# A nanobody on a bacterial EIIA domain: working through the interface

The target is a PTS EIIA type-2 domain-containing protein from Thermodesulfobacteriota. Proteins of this family relay phosphate in the system bacteria use to import sugars. The binder is a nanobody, a single antibody domain that grips with three loops, CDR1, CDR2 and CDR3. Both the poses and the effects on binding described here are computed from models, and no experiment has tested them.

Target sequence: MKIRDLLLENCFFVDINVKDKWHFFKEIAECIAKEINLPAEKIEKALVERERLGTTAVGGGIAIPHSRLEGLEKIVIAVALSRQGFYFESLDKKPVHLVFVVLAPENESSLYLKTLAQLARILKQEDIKKRLINAQNIQEFKEVLAEVDREY

Starting nanobody sequence: QVQLQESGGGLVQAGGSLRLSCTTSGLTENIDFMSWFRQAPGEEREFVGAIILIFGFTDYADSVKGRFTISRDNAKNTFYLQMNSLKTEDTAVYYCAALAEEWEGILEGIGYWGQGTQVTVSS

Computed backbone of the complex, before any changes:
Amino acid sequence: MKIRDLLLENCFFVDINVKDKWHFFKEIAECIAKEINLPAEKIEKALVERERLGTTAVGGGIAIPHSRLEGLEKIVIAVALSRQGFYFESLDKKPVHLVFVVLAPENESSLYLKTLAQLARILKQEDIKKRLINAQNIQEFKEVLAEVDREY
Amino acid sequence: QVQLQESGGGLVQAGGSLRLSCTTSGLTENIDFMSWFRQAPGEEREFVGAIILIFGFTDYADSVKGRFTISRDNAKNTFYLQMNSLKTEDTAVYYCAALAEEWEGILEGIGYWGQGTQVTVSS
Repeated sequence: MKIRDLLLENCFFVDINVKDKWHFFKEIAECIAKEINLPAEKIEKALVERERLGTTAVGGGIAIPHSRLEGLEKIVIAVALSRQGFYFESLDKKPVHLVFVVLAPENESSLYLKTLAQLARILKQEDIKKRLINAQNIQEFKEVLAEVDREY
Repeated sequence: QVQLQESGGGLVQAGGSLRLSCTTSGLTENIDFMSWFRQAPGEEREFVGAIILIFGFTDYADSVKGRFTISRDNAKNTFYLQMNSLKTEDTAVYYCAALAEEWEGILEGIGYWGQGTQVTVSS
């Protein structure tokens, strides 16, 4: 398993324009719904319910919204970039520019936690993080990711 | 070397609360998770929940979701399991574990386990 193998390539946003994280969840859920054949309202609800337990912004312009989702058959990741950034209630009070949305099956054993841990390891690398944020398209994004995306 | 010690177990009435502690020493950078497991007599060990060390994200088994919370105190090298709204089916020996990313399928090879602490929930 590699992070780039989980990407929903048709839900890659190069410059999403949203006011805040709640508008983001609505917009990203509508895109994901088309790709995984599940209702957008179900996806949005899962992400919103998890976010209300505490922000998934991890600082440094990054957020990793994540949830288990009933009816999902495999882990998927949707990516959104925002050039201006938007409000995500990050503890460092900075806007978020790069979002990894991670959805997992309800009955997924350890692979869900391993996926989140692998993302964390990648995103701790400041050079890689900055290059991912500045990617101009999905191909460039995947090329940067490929430098550090290890089998897990 | 990695050492883990659980404490805080005991007898509690259904509907009550209990906080378990897992004191750690020697955690290495290849440890990804601190986890809680439990084992009732004659049963296999059951996953209760985990915390991802880098970002502090948590995940829980469905049977405890909303009732149990994992937290940590880095100054004391201690992880906690806060157990609320306890049920008789929560009766078990509770173990904390320090696990690498390849812990699934390798119970003793990559992970480190505490000795366990008994939790008994009476009706």

Residues are numbered sequentially along each chain.

## The starting pose

Problem: How does the starting design sit on the target?

Solution: It lies mainly against a target helix running from Leu111 to Lys124. The binder's Phe33 (CDR1) and Ile52 (CDR2) pack on its greasy face, around target Leu113 and Ala117. Further along CDR2, Ile54 reaches target Ala120, Arg121 and Lys124, while Phe55 and Phe57 cover target Val58 and Ile64. Charge pairs frame this patch: binder Asp59 with target Arg68, and binder Asp32 and Glu101 with target Arg121. One blemish is binder Asp62, which sits near the like-charged target Glu106. This design is the first baseline.

## CDR2 across the helix and neighboring loops

Problem: Does the I54L, D59G variant, with both changes in CDR2, still hold onto the target as well as before?

Solution: No, it is predicted to hold on less well, and the baseline stays. Leu54 keeps target Ala120 and Lys124 but loses Arg121. Gly59 has no side chain to pair with target Arg68 or cover Tyr112. Binder Asp62 picks up a salt bridge to Arg68, yet this doesn't rescue the variant. Losing the charge at 59 is a likely cause, though the two substitutions are not separated.

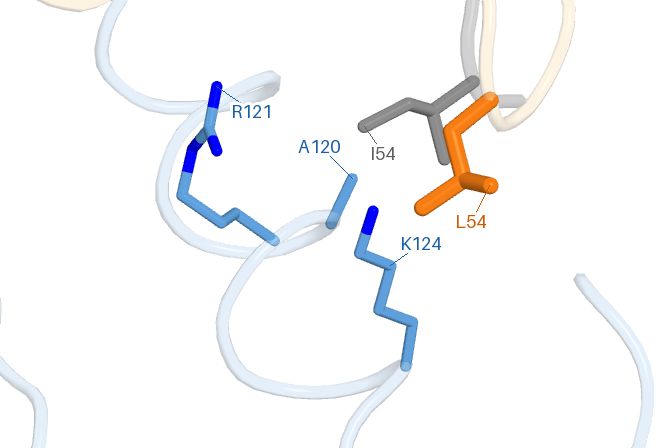
Close-up of I54L, with the old side chain gray, the new one orange and target residues Ala120, Arg121 and Lys124 blue. These views use one predicted model apiece and draw its polar contacts as dashes; some don't hold up in repeat predictions, and the text doesn't count them.

Problem: How is the thermodynamic favourability of binding affected by F57Y in CDR2 together with E104G in CDR3?

Solution: It goes down sharply, by prediction, so the baseline is kept. Phe57 had packed on target Val58, Ile64 and His66, while Glu104 only grazed Lys114. The model gives no trustworthy placement for the variant, so its contacts cannot explain the drop. One possibility is that tyrosine's added hydroxyl suits this greasy pocket poorly.

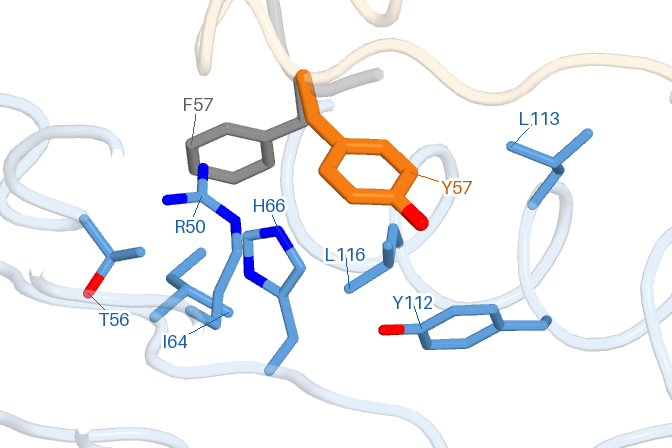
Close-up of F57Y, with target residues Arg50, Thr56, Ile64, His66, Tyr112, Leu113 and Leu116.

Problem: Would F55P, D59S and E102R, two changes in CDR2 and one in CDR3, be a step backward for this binder?

Solution: Yes, predicted binding worsens greatly, and the baseline doesn't move. Phe55 had covered target Val58, Ile64 and Ala120, Asp59 had paired with Arg68, and Glu102 had made only slight contact with Lys114. Again the modeled pose is too uncertain to read contacts from. Serine cannot replace aspartate's charge, which may contribute, but no single substitution can be blamed.

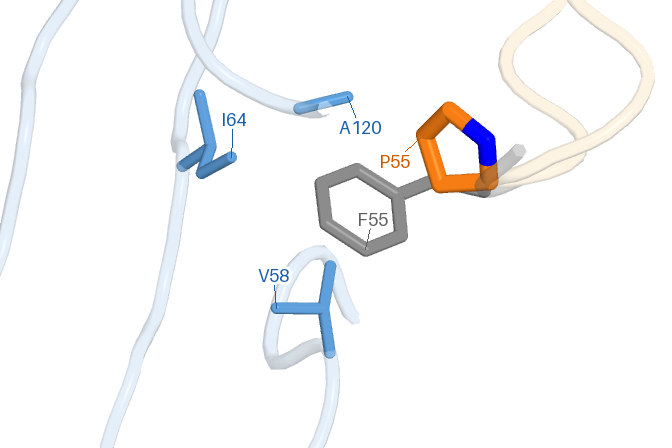
Close-up of F55P, laid onto the earlier design's pose, with target residues Val58, Ile64 and Ala120.

Problem: What's the effect on binding of F33M in CDR1 plus F57L in CDR2?

Solution: Negative, according to the prediction; the baseline remains. Met33 keeps target Leu113 but gives up Lys114 and Ala117. Leu57 touches Thr56 and His66 and no longer covers Val58 and Ile64. The whole pose shifts, and binder Asp59 loses its packing on Leu113. The flat aromatic rings probably covered more of the surface than these slimmer chains do, although the pair was only tried together.

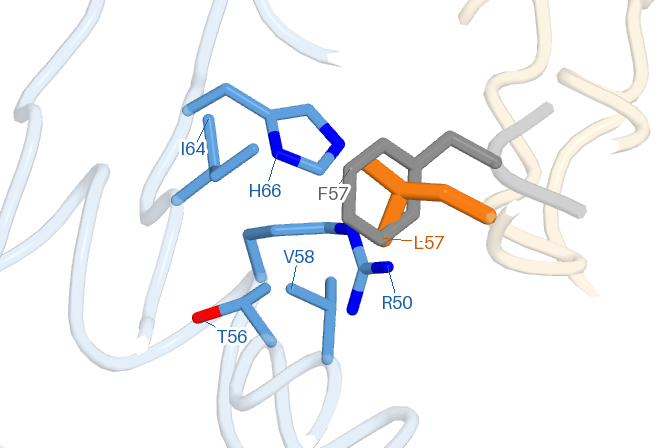
Close-up of F57L, with target residues Arg50, Thr56, Val58, Ile64 and His66.

Problem: Does the F55V variant, a lone substitution in CDR2, still hold onto the target as well as before?

Solution: Yes, and even better, by prediction. It becomes the new baseline. Val55 still packs on target Val58 and Ala120 but gives up Ile64. The contacts alone, being fewer, don't explain the gain. A compact greasy side chain may simply fit this spot more comfortably than a bulky ring.

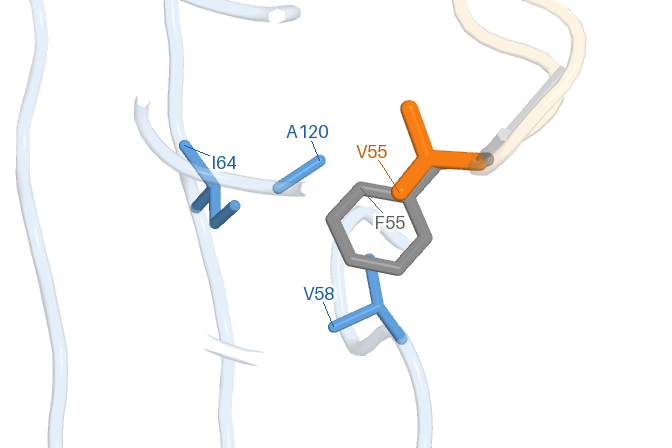
Close-up of F55V, with target residues Val58, Ile64 and Ala120.

Problem: How is the thermodynamic favourability of binding affected by V55A and D59T, both in CDR2?

Solution: It is predicted to go down, and by a wide margin, so the baseline with Val55 stands. Ala55 only brushes target Val58 and Ala120. Thr59 still packs on Leu113, but its salt bridge to Arg68 and its contact with Tyr112 are gone. Too little greasy surface at 55 and no charge at 59 could each contribute; the variant doesn't say which matters more.

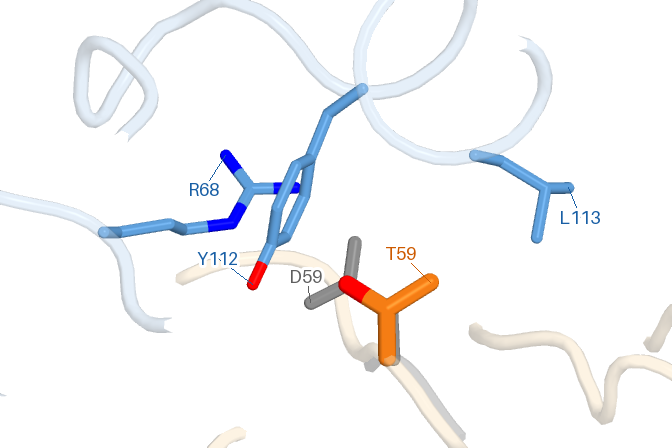
Close-up of D59T, with target residues Arg68, Tyr112 and Leu113.

## CDR1 and CDR3 along the helix

Problem: Would F33Y in CDR1 with G105F in CDR3 be a step backward for this binder?

Solution: Yes, binding is expected to worsen, and the baseline is unchanged. Tyr33 packs on the same target residues as Phe33 did, Leu113 and Ala117. At 105, slight contact with target Lys114 is traded for slight contact with Ser110. The listed contacts hardly account for the loss. A polar hydroxyl on a greasy face, or a large ring that finds little to cover, are both plausible reasons.

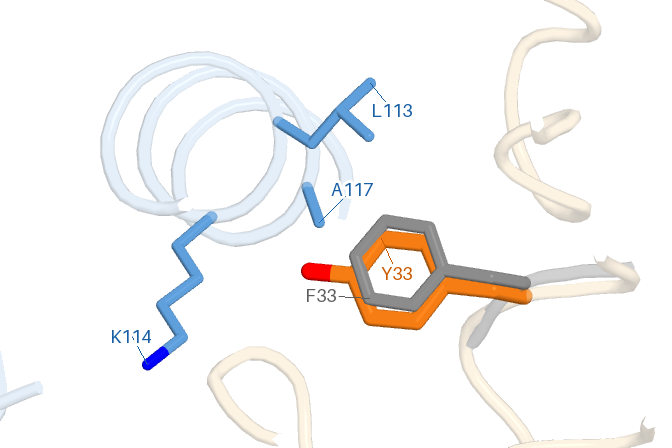
Close-up of F33Y, with target residues Leu113, Lys114 and Ala117.

Problem: What's the effect on binding of F33I in CDR1 with E101L and I106L in CDR3?

Solution: Positive, in the model's estimate, and this variant becomes the baseline. Ile33 packs on target Leu113, Lys114 and Ala117. Glu101 had no steady partner in the previous baseline, whereas Leu101 packs on Lys114, Ala117 and Gln118. Residue 106 moves from Lys114 to a pocket lined by Met1, Ile3, Leu111 and Gln118, and its backbone bonds with that of Met1. The pose shifts, so the gain belongs to the trio; more greasy contact is the likely theme.

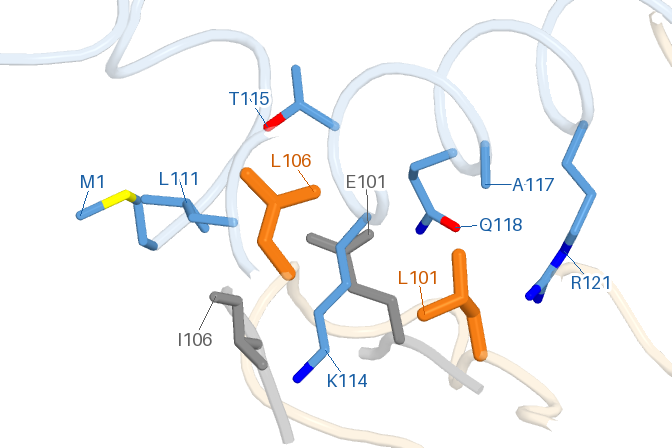
Close-up of I106L and E101L, the old binder laid onto the new pose, with target residues Met1, Leu111, Lys114, Thr115, Ala117, Gln118 and Arg121.

## The CDR3 tip and the target's two ends

Problem: Does the W103G, E104S variant, changed at two neighboring CDR3 positions, still hold onto the target as well as before?

Solution: Yes, and better still, by prediction, so it takes over as the baseline. Trp103 had packed on target Arg121, Ile122, Val148 and Tyr152. Gly103 drops all that, but its backbone hydrogen-bonds to Gln118 and Arg121. Ser104 hydrogen-bonds to Lys2 and Asp149, where Glu104 made only light contact. Removing an acid from beside target Asp149 probably helps, and Leu106 also gains contact with Leu6 and Thr115.

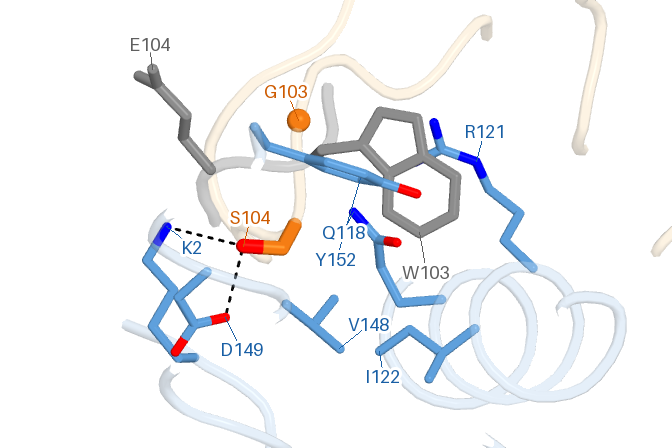
Close-up of W103G and E104S, with target residues Lys2, Gln118, Arg121, Ile122, Val148, Asp149 and Tyr152.

Problem: How is the thermodynamic favourability of binding affected by D59R in CDR2 with L106F in CDR3?

Solution: It goes down steeply in the prediction, leaving the baseline in place. Arg59 puts a positive charge beside target Arg68, where Asp59 had made a salt bridge. Phe106 leaves the pocket around Met1, Leu6, Leu111 and Thr115 for Lys2 and Asp149, and Ser104 loses its hydrogen bonds to those two residues. Charge repulsion is a sound suspect at 59, but the shares of the two substitutions are unknown.

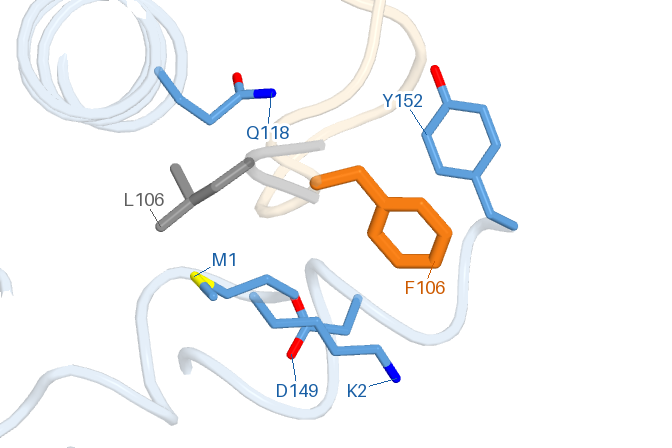
Close-up of L106F, the old binder laid onto the new pose, with target residues Met1, Lys2, Gln118, Asp149 and Tyr152.

Problem: Would E29S in CDR1 with G105D in CDR3 be a step backward for this binder?

Solution: No, more like standing still, as far as the prediction can tell; the baseline is retained. Residue 29 has no steady target contact either way. Gly105's backbone bond to target Gln118 gives way to a bond from the Asp105 side chain to the backbone of Met1. Meanwhile Ser104 loses its bond to Asp149, and Leu106 loses Leu6 and Thr115. Gains and losses seem to cancel.

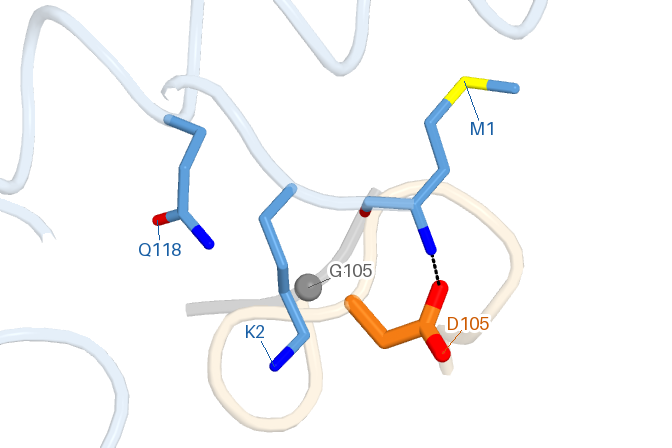
Close-up of G105D, with target residues Met1, Lys2 and Gln118.

Problem: What's the effect on binding of G105D, L107G and G111R, all in CDR3?

Solution: Neutral, by prediction, and the baseline carries on. Asp105 again bonds to the backbone of target Met1 and also packs on Lys2. Gly107 gives up Leu107's packing on Met1, and Arg111 only grazes Ser110. Leu106 gains Lys114 but loses Lys2 and Leu6. As before, new contacts appear to offset lost ones.

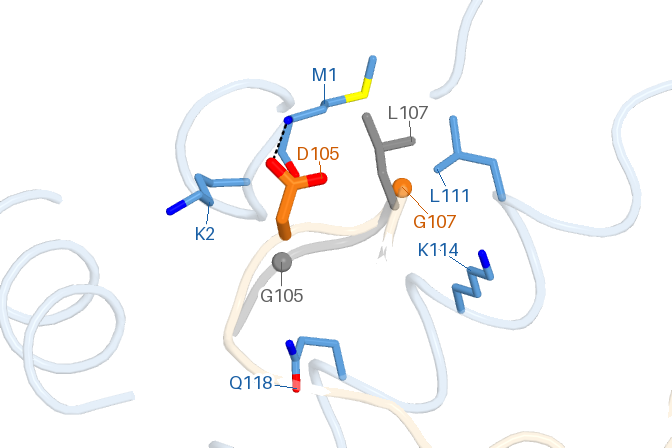
Close-up of G105D and L107G, with target residues Met1, Lys2, Leu111, Lys114 and Gln118.

## Where the three loops meet the helix

Problem: Does the variant with I52Y in CDR2 and L107E in CDR3 still hold onto the target as well as before?

Solution: No, it is predicted to hold on far less well, so the baseline is kept. Tyr52 touches the same target residues as Ile52, namely Leu113, Leu116 and Ala117. Around it, though, binder Asp32 loses packing on Arg121 and Ile33 loses Lys114. Glu107 swaps greasy packing on Met1 for a hydrogen bond to its backbone. A larger, more polar residue at 52 may crowd its neighbors, but Glu107 could share the blame.

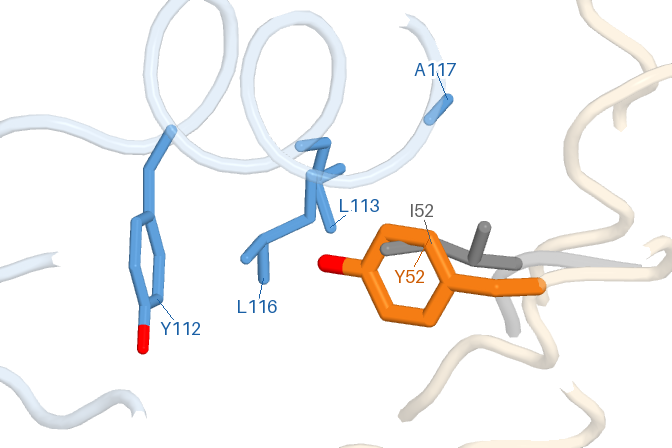
Close-up of I52Y, with target residues Tyr112, Leu113, Leu116 and Ala117.

Problem: How is the thermodynamic favourability of binding affected by I54M alone, in CDR2?

Solution: It is essentially unaffected, by prediction, and the baseline stays put. Met54 packs on target Ala120, Arg121 and Lys124, just as Ile54 does. Both side chains are greasy and similar in size, which fits the result.

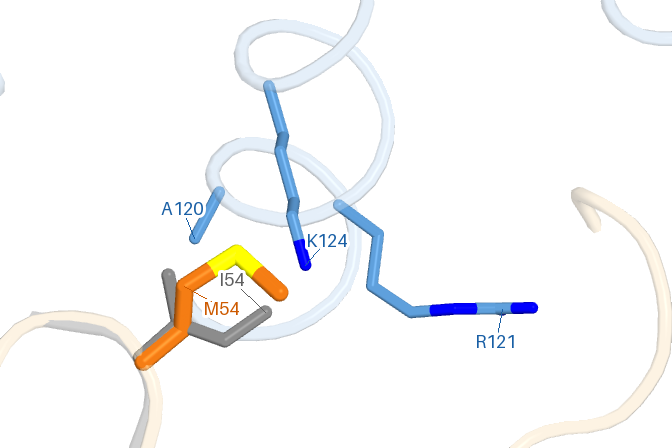
Close-up of I54M, with target residues Ala120, Arg121 and Lys124.

Problem: Would I33V in CDR1 with G103M and L107E in CDR3 be a step backward for this binder?

Solution: Yes, predicted binding worsens, and the baseline holds. Val33 makes only light contact with target Leu113 and Ala117 and misses Lys114. Met103 packs on Gln118, Arg121, Ile122 and Tyr152, but the backbone bonds of Gly103 are gone, as are Ser104's side-chain bonds to Lys2 and Asp149. The shorter side chain at 33 probably covers too little, though three substitutions came together.

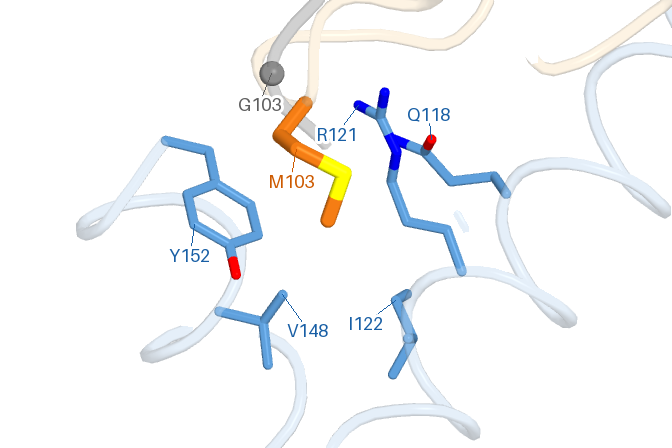
Close-up of G103M, with target residues Gln118, Arg121, Ile122, Val148 and Tyr152.

## The final design

The best design is therefore the baseline set by W103G and E104S, which also carries F55V, F33I, E101L and I106L. It is predicted to bind far better than the starting nanobody, with a confidently modeled interface.

Final nanobody sequence: QVQLQESGGGLVQAGGSLRLSCTTSGLTENIDIMSWFRQAPGEEREFVGAIILIVGFTDYADSVKGRFTISRDNAKNTFYLQMNSLKTEDTAVYYCAALALEGSGLLEGIGYWGQGTQVTVSS

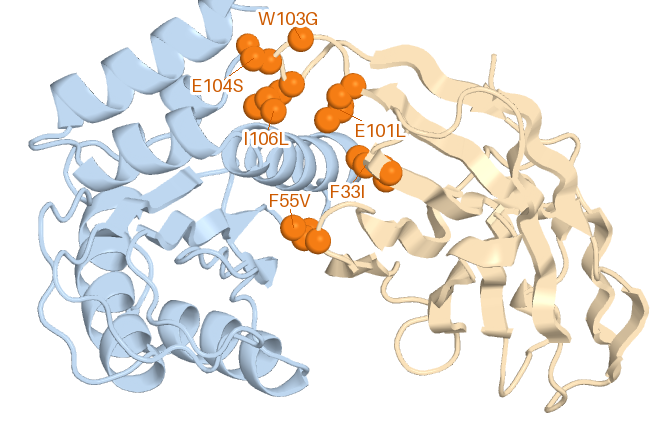
The whole final complex, with the target pale blue, the binder pale orange and the side chains that differ from the start shown as orange spheres.

## What this target wants from a binder

Problem: Which positions carry the interface, and what does each need?

Solution: The predictions favor greasy side chains against the target helix. Position 33 does best with isoleucine; methionine, tyrosine and valine all appeared in weaker variants, though always with other changes. Isoleucine serves well at 52, and at 54 methionine does equally well. Position 55 favors valine, the clearest lesson because F55V was tested alone, while alanine looks too small. Phenylalanine is the safest choice at 57.

Aspartate at 59 deserves keeping for its salt bridge with target Arg68. Every variant that replaced it fared worse, whether with glycine, serine, threonine or arginine, though never in isolation.

In CDR3, the predictions favor leucine at 101 and 106, the latter filling the pocket near target Met1 and Leu111. They also favor glycine at 103 and a small polar serine at 104, near target Lys2 and Asp149. Position 105 seems to tolerate glycine or aspartate. Glutamate at 107 is best avoided, with the caution that it was only tried alongside other substitutions.